# Designing a minibinder against an HTH crp-type domain-containing protein

The target is an HTH crp-type domain-containing protein from Streptomycetaceae.

Target sequence: MMLYSSTALWSILPDLDLPPATMRVLARLQSVQQPGGLIVESQVDMAGALGLSQVTVSRSMRTLRERNLVIGPRGAKRLHPLIAGYASSEDYERAAIEAVRRDDIPDITVPLYVQPPPRVGHAPPLSAVS

Starting binder sequence: QAERAALTAEERREHAKLLREFKQLLIEARAEVIRRGPDSPRTQRKYRRFRMIMIIFHLDGASIESLREVIELLKEILQ

Predicted complex (target, then binder):
């Protein structure tokens, strides 16, 4: 089934500062998702498909969860509604607006997006969120 | 793929009007969020909503219904 995907992920991707292996795992999730971002592929199969160790995939998935790019309980994990694929653009718009309205859907964590520097003459550290 | 009827001239005018209003409200909401800063709980909820709206609407072609809903959300941020 062909999914509609907005350019939202691409618009924030440069600012996410993801490790290379994590970028590859995210791309895999995008390519294998069910509608609404549902992830059914196991980490073992994902590791095989990407030529990565299971440890590397597990670490990458942890990073994605820490940034809220992957959310939900372990038995029903999914891509964040804003970057997930849908059956139509209308489905994307509905899901995205609902995600904004719900207080239980977290924001995607973007290190450089959080806030401006606190003082003149201070550069925000690149690791401000760690 | 939903079969989407072509917009009438009236619907195209309404869409253009809403898109202009959305863009203006987005500018105002951004300024308000920056002015207040991210540190209060009330500001944190508005900041979250504003950031998510910015992510959603990098795309042309949002429906009239969706533009109206997002406009309402932006107005709530400005309150």

All structures and binding effects described here are computed predictions, not measurements.

## Trial 1: Ala5Glu and Ser63His

Ala5Glu and Ser63His leave predicted binding essentially unchanged, so the starting design remains the baseline. Binder position 5 makes no lasting target contact either way. In a binder loop, Ser63 hydrogen-bonds to the target's Glu93. The longer histidine keeps that link and also reaches the target's Glu90 as the pose shifts, but the extra contact brings no net gain.

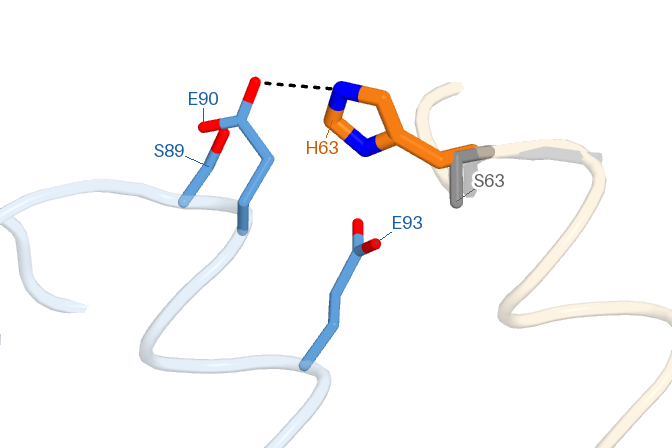
Ser63His near target Glu90 and Glu93, with the old binder laid onto the new pose; close-ups show old side chains in gray, new ones in orange and target residues in blue. Throughout, dashed lines are the polar contacts of just the one model drawn; the text counts only contacts that most of the models share.

## Trial 2: Arg48Trp, Arg51Glu and Ile55Leu

With Arg48Trp, Arg51Glu and Ile55Leu, all in the binder's second helix, the design ranks far worse. Arg48 normally hydrogen-bonds to the target backbone at Val100, Arg102 and Ile105 and forms a salt bridge with Asp103. Arg51 pairs with the target's Asp107, and Ile55 rests against its Leu82. The variant cannot be placed reliably, but removing positive charges and adding a negative one beside these aspartates is a plausible cause.

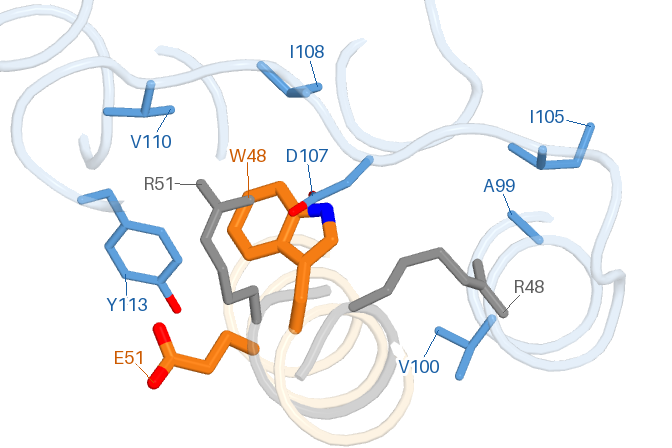
Arg48Trp and Arg51Glu laid onto the earlier pose, near target Val100, Ile105 and Asp107.

## Trial 3: Pro38Asp and Glu69Val

Pro38Asp and Glu69Val reduce predicted binding. Binder position 38 stays out of contact. On the binder's third helix, Glu69 lies against the target's Ile97 and forms a salt bridge with its Arg101. Valine keeps the packing but has no charge for the bridge, and neighbouring Val70 loses its own contact with Ile97. These losses probably explain the decline.

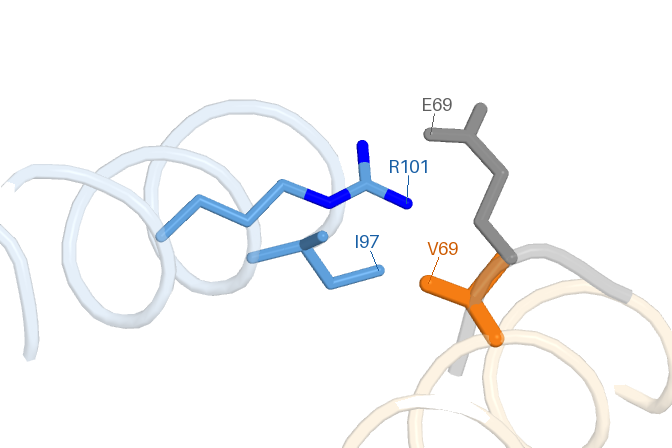
Glu69Val beside target Ile97 and Arg101.

## Trial 4: Arg48Thr and Ala62Phe

The design carrying Arg48Thr and Ala62Phe ranks worse. Threonine still touches the target's Asp107 but is too short to reproduce arginine's hydrogen bonds, and the binder's Arg51 loses its salt bridge in the shifted pose. Where Ala62 only grazed the target's Glu93, phenylalanine covers Tyr92, Glu93 and Ile97. That added packing apparently cannot make up for the lost polar network.

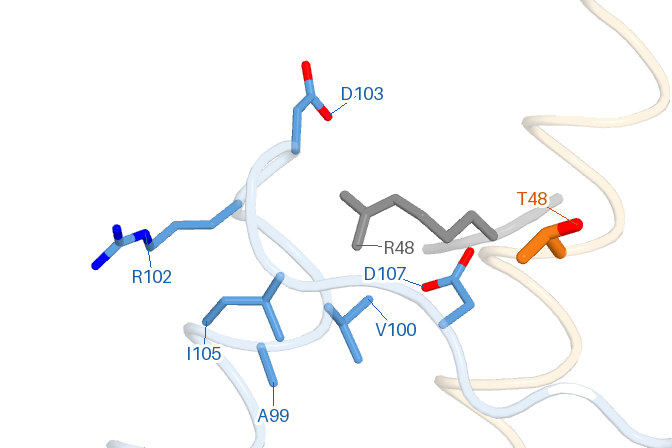
Arg48Thr with target Val100, Arg102, Asp103, Ile105 and Asp107.

## Trial 5: Arg49Ile, Arg51Phe and Ile53Leu

Predicted binding falls sharply with Arg49Ile, Arg51Phe and Ile53Leu. In the baseline, the binder's Arg49 bonds to the target's Arg101 backbone and Asp103 side chain, Arg51 pairs with Asp107, and Ile53 sits against Val100. No dependable pose emerges for the variant. Hydrophobic side chains cannot form salt bridges, so the arginine replacements are likelier culprits than the conservative Ile53Leu.

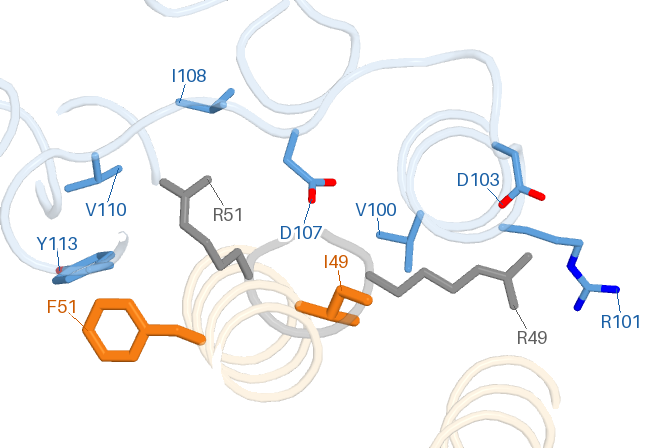
Arg49Ile and Arg51Phe near target Val100, Arg101, Asp103 and Asp107.

## Trial 6: Arg4Val and Ala62His

Arg4Val and Ala62His make little difference to the ranking, and the baseline stays. The binder's Arg4 only brushes the target's Glu90, so valine gives up little. His62, like the alanine before it, merely skims the target's Glu93.

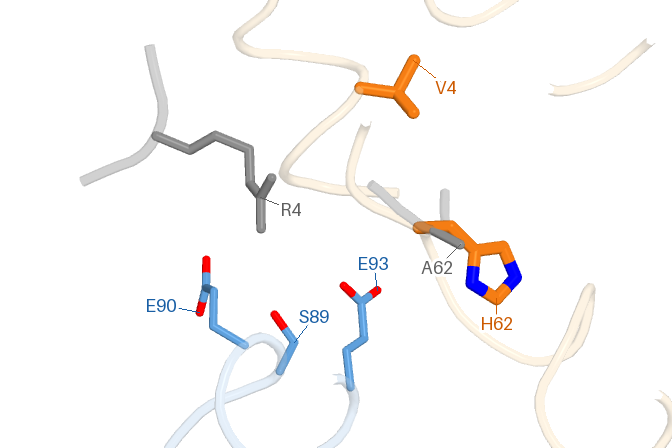
Ala62His and Arg4Val with target Ser89, Glu90 and Glu93.

## Trial 7: Gln24Arg, Ile55Leu and Ser63His

Together, Gln24Arg, Ile55Leu and Ser63His improve predicted binding, and all three enter the baseline. Binder position 24 has no stable target contact, while His63 again adds the target's Glu90 to its Glu93 contacts. Leu55, branching farther from the backbone than isoleucine, touches the target's Ile12 as well as Leu82 in a shifted pose. This broader hydrophobic contact may help, although the trial cannot separate the changes.

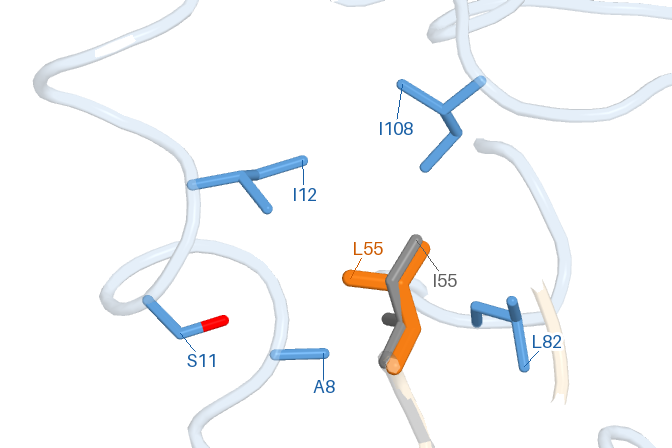
Ile55Leu among target Ala8, Ile12 and Leu82.

## Trial 8: Met54Ser and Ile56Ala

Met54Ser with Ile56Ala ranks better and becomes the baseline. Both lie in the binder's second helix, where position 54 makes no regular target contact. Ile56 had been lying against the target's Tyr92 and Ala96; alanine meets Leu82 and Tyr92. The binder's Phe57 now gains contacts with the target's Glu93 and Ala96, suggesting that a smaller neighbour lets its ring settle onto the target helix.

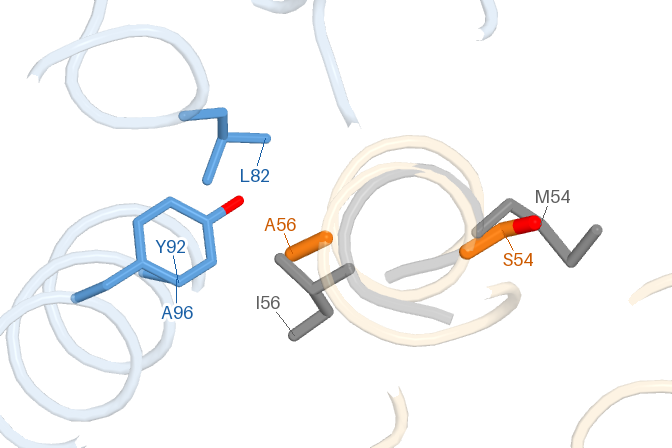
Ile56Ala and Met54Ser with target Leu82, Tyr92 and Ala96.

## Trial 9: His15Arg and Asp60Gly

After His15Arg and Asp60Gly, predicted binding is about the same, and neither is kept. Binder position 15 remains off the interface. Glycine removes the hydrogen bonds that the binder's loop residue Asp60 makes with the target's Ser6 and Thr7. These bonds seem dispensable, perhaps because water can satisfy the same polar groups.

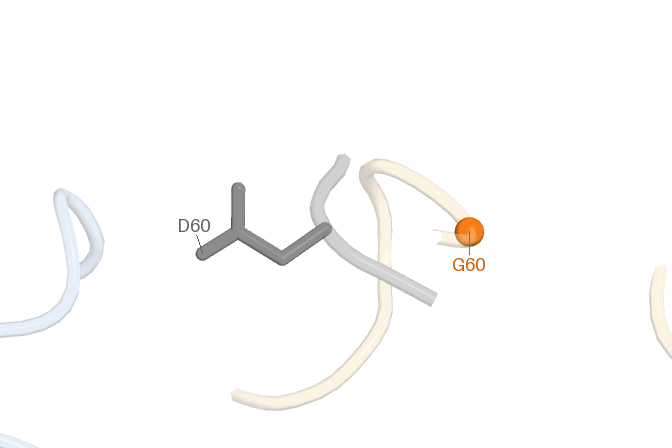
Asp60Gly, with the old binder laid onto the new pose and no target residue close enough to draw.

## Trial 10: His63Arg and Ser66Trp

His63Arg and Ser66Trp greatly reduce predicted binding. The binder's Arg63 forms a salt bridge with the target's Glu90 but abandons histidine's bonds to Glu93. Trp66 trades serine's bond to the Glu93 side chain for one to its backbone, and also touches the target's Ile97. The added bulk may displace the binder: its Arg48 and Met52 stop packing against the target's Asp107, and Phe57 leaves Ala96.

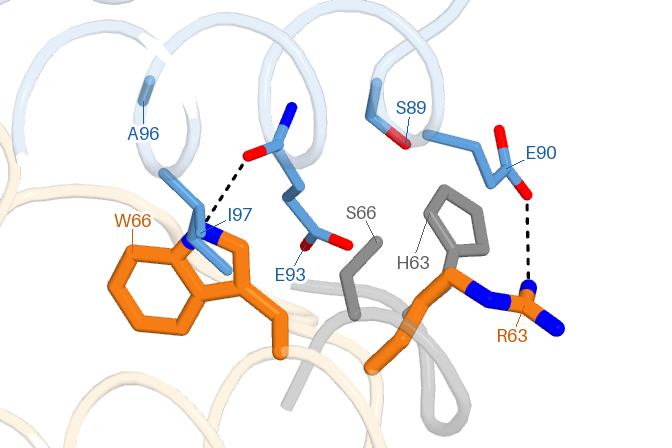
His63Arg and Ser66Trp near target Glu90, Glu93 and Ile97.

## Trial 11: Arg48Gln and Phe57Leu

Combining Arg48Gln and Phe57Leu gives a much worse ranking. The binder adopts a different pose, in which neutral Gln48 only grazes the target from Asp107 to Val110, without arginine's backbone bonds. Leu57 loses the aromatic ring's contacts with the target's Glu93, Ala96 and Ile97. Either loss could be responsible.

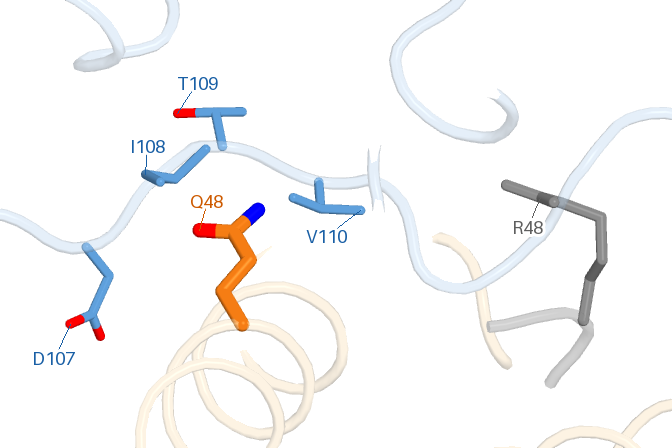
Arg48Gln near target Asp107, Ile108, Thr109 and Val110, with the old binder laid onto the new pose.

## Trial 12: Ala2Pro and Ser40Thr

Predicted binding improves with Ala2Pro and Ser40Thr, and both are carried forward. Neither binder loop position holds a target contact before or after. The binder's Arg4 gains a salt bridge with the target's Glu90, possibly because proline restricts the nearby chain, but the contacts offer no firm explanation.

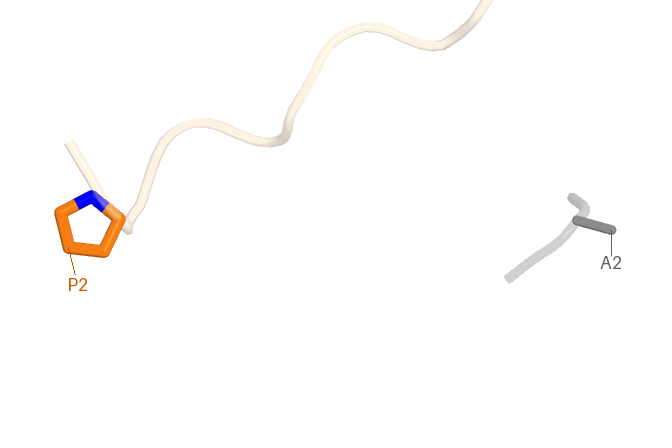
Ala2Pro, with the old binder laid onto the new pose and no target residue close enough to draw.

## Trial 13: Leu26Val, Phe50Leu and Leu55His

Leu26Val, Phe50Leu and Leu55His rank far below the baseline. The binder's Leu55 had contacted the target's Ala8, Ile12 and Leu82; histidine retains only Ile12, suggesting that a polar ring suits this hydrophobic patch poorly. The pose shifts and Leu50 newly touches the target's Leu126. Position 26 stays off the interface, though shrinking residues 26 and 50 could also disturb the binder's own packing.

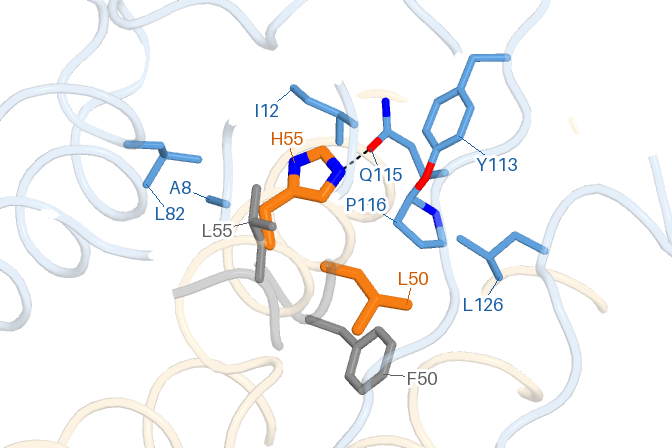
Leu55His and Phe50Leu with target Ala8, Ile12, Leu82 and Leu126.

## Trial 14: Arg30Ile and Leu73Phe

Arg30Ile and Leu73Phe cause a large drop in predicted binding. Binder position 30, previously out of contact, now meets the target's Pro117, and Phe73 adds the target's Arg101 to leucine's contact with Val100. However, the pose shifts, breaking salt bridges from the binder's Arg48 to Asp103 and from Arg4 to Glu90. The new packing seems to come at the expense of more useful interactions.

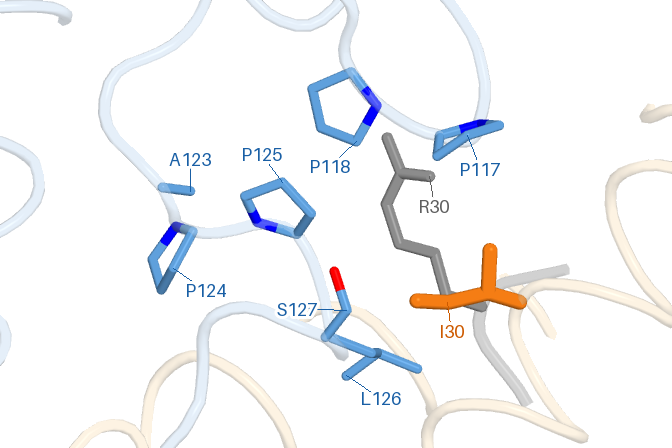
Arg30Ile near target Pro117, Pro118 and Leu126.

## Trial 15: Pro38Ile, Tyr47His and His63Ser

The ranking hardly moves with Pro38Ile, Tyr47His and His63Ser, so the baseline is retained. In a shifted pose, the binder's Ile38 brushes the target's Gln115, and position 47 exchanges the target's Val129 for Tyr113. Ser63 gives up the target's Glu90 but still bonds to Glu93. As in trial 1, serine and histidine both appear adequate here.

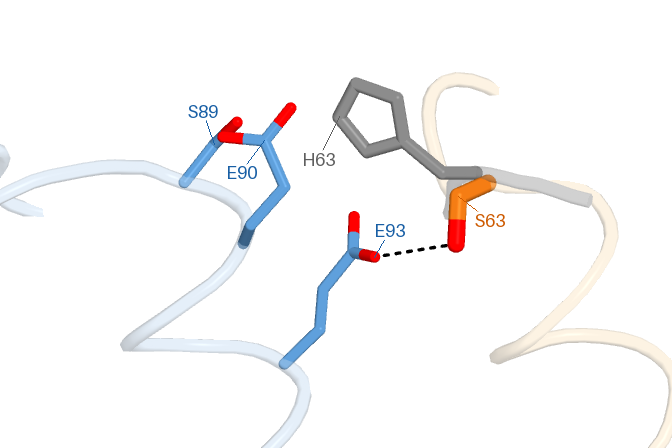
His63Ser beside target Ser89, Glu90 and Glu93.

## Trial 16: Arg48Leu, Ser54Phe and Val70Pro

With Arg48Leu, Ser54Phe and Val70Pro, predicted binding is strongly reduced. The binder's position becomes too uncertain to read new contacts. Leucine cannot make Arg48's bonds to the target backbone and Asp103, and proline may distort the third helix where Val70 meets the target's Ile97. The effect of adding bulk at position 54, previously out of contact, is unclear.

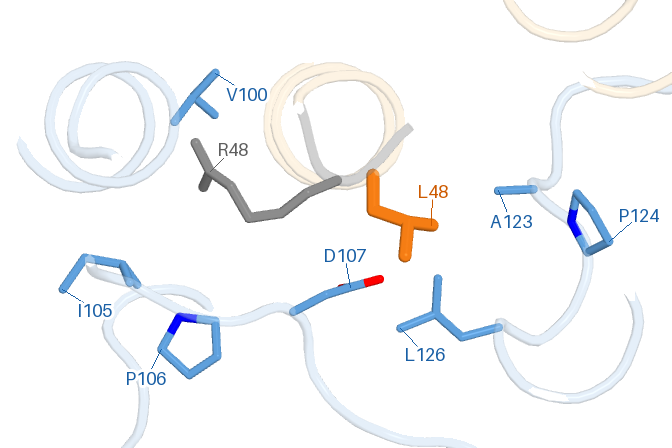
Arg48Leu laid onto the earlier pose, near target Val100, Ile105 and Asp107.

## Trial 17: Arg48Asp, Ser54Gln and Leu73Val

Arg48Asp, Ser54Gln and Leu73Val rank worse than the baseline. The binder's Asp48 loses arginine's bonds and puts a negative charge beside the target's Asp107, where repulsion is expected. Gln54 just reaches the target's Ser130, and position 73 moves from Val100 to Arg101. A new salt bridge between the binder's Glu76 and the target's Arg101 evidently does not compensate.

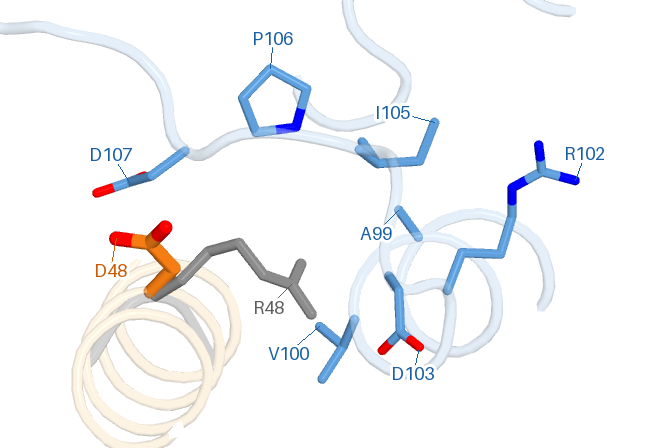
Arg48Asp with target Val100, Arg102, Asp103, Ile105 and Asp107.

## The best design

The design from trial 12 is the best overall, ranking far above the start with a confidently predicted interface. It carries Ala2Pro, Gln24Arg, Ser40Thr, Met54Ser, Ile55Leu, Ile56Ala and Ser63His.

Final binder sequence: QPERAALTAEERREHAKLLREFKRLLIEARAEVIRRGPDTPRTQRKYRRFRMISLAFHLDGAHIESLREVIELLKEILQ

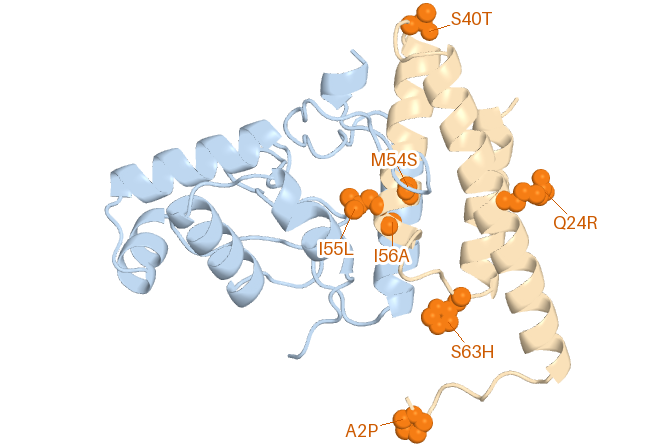
The whole final complex, with the target in pale blue, the binder in pale orange and side chains that differ from the start as orange spheres.

## What this target wants from a binder

The predictions favor arginines at binder positions 48, 49 and 51, facing the target's Asp103, Asp107 and nearby backbone. The evidence is strongest for Arg48: every variant replacing it ranks worse, although each also carries other changes.

Beside these charges, they favor hydrophobic packing. The binder's Met52 spans the target's Leu82, Ala99 and Val100, Leu55 covers Ala8, Ile12 and Leu82, and a small residue at 56 appears to make room for Phe57 against Ala96 and Ile97. The binder's Ile53, Val70 and Leu73 complete the packing around the target's Ile97 and Val100.

Toward the edge, they favor serine or histidine at binder position 63 and serine at 66 for the target's Glu93, with glutamate at 69 for its Arg101. The binder's Asp60 bonds appear optional.

The predictions argue against negative charge near the target's Asp107, a polar residue at binder position 55, proline within the third helix, and large aromatics at 66 or 73. These are inferences from combined changes, but they share a lesson: new contacts seem to help little when they cost the binder its existing anchors.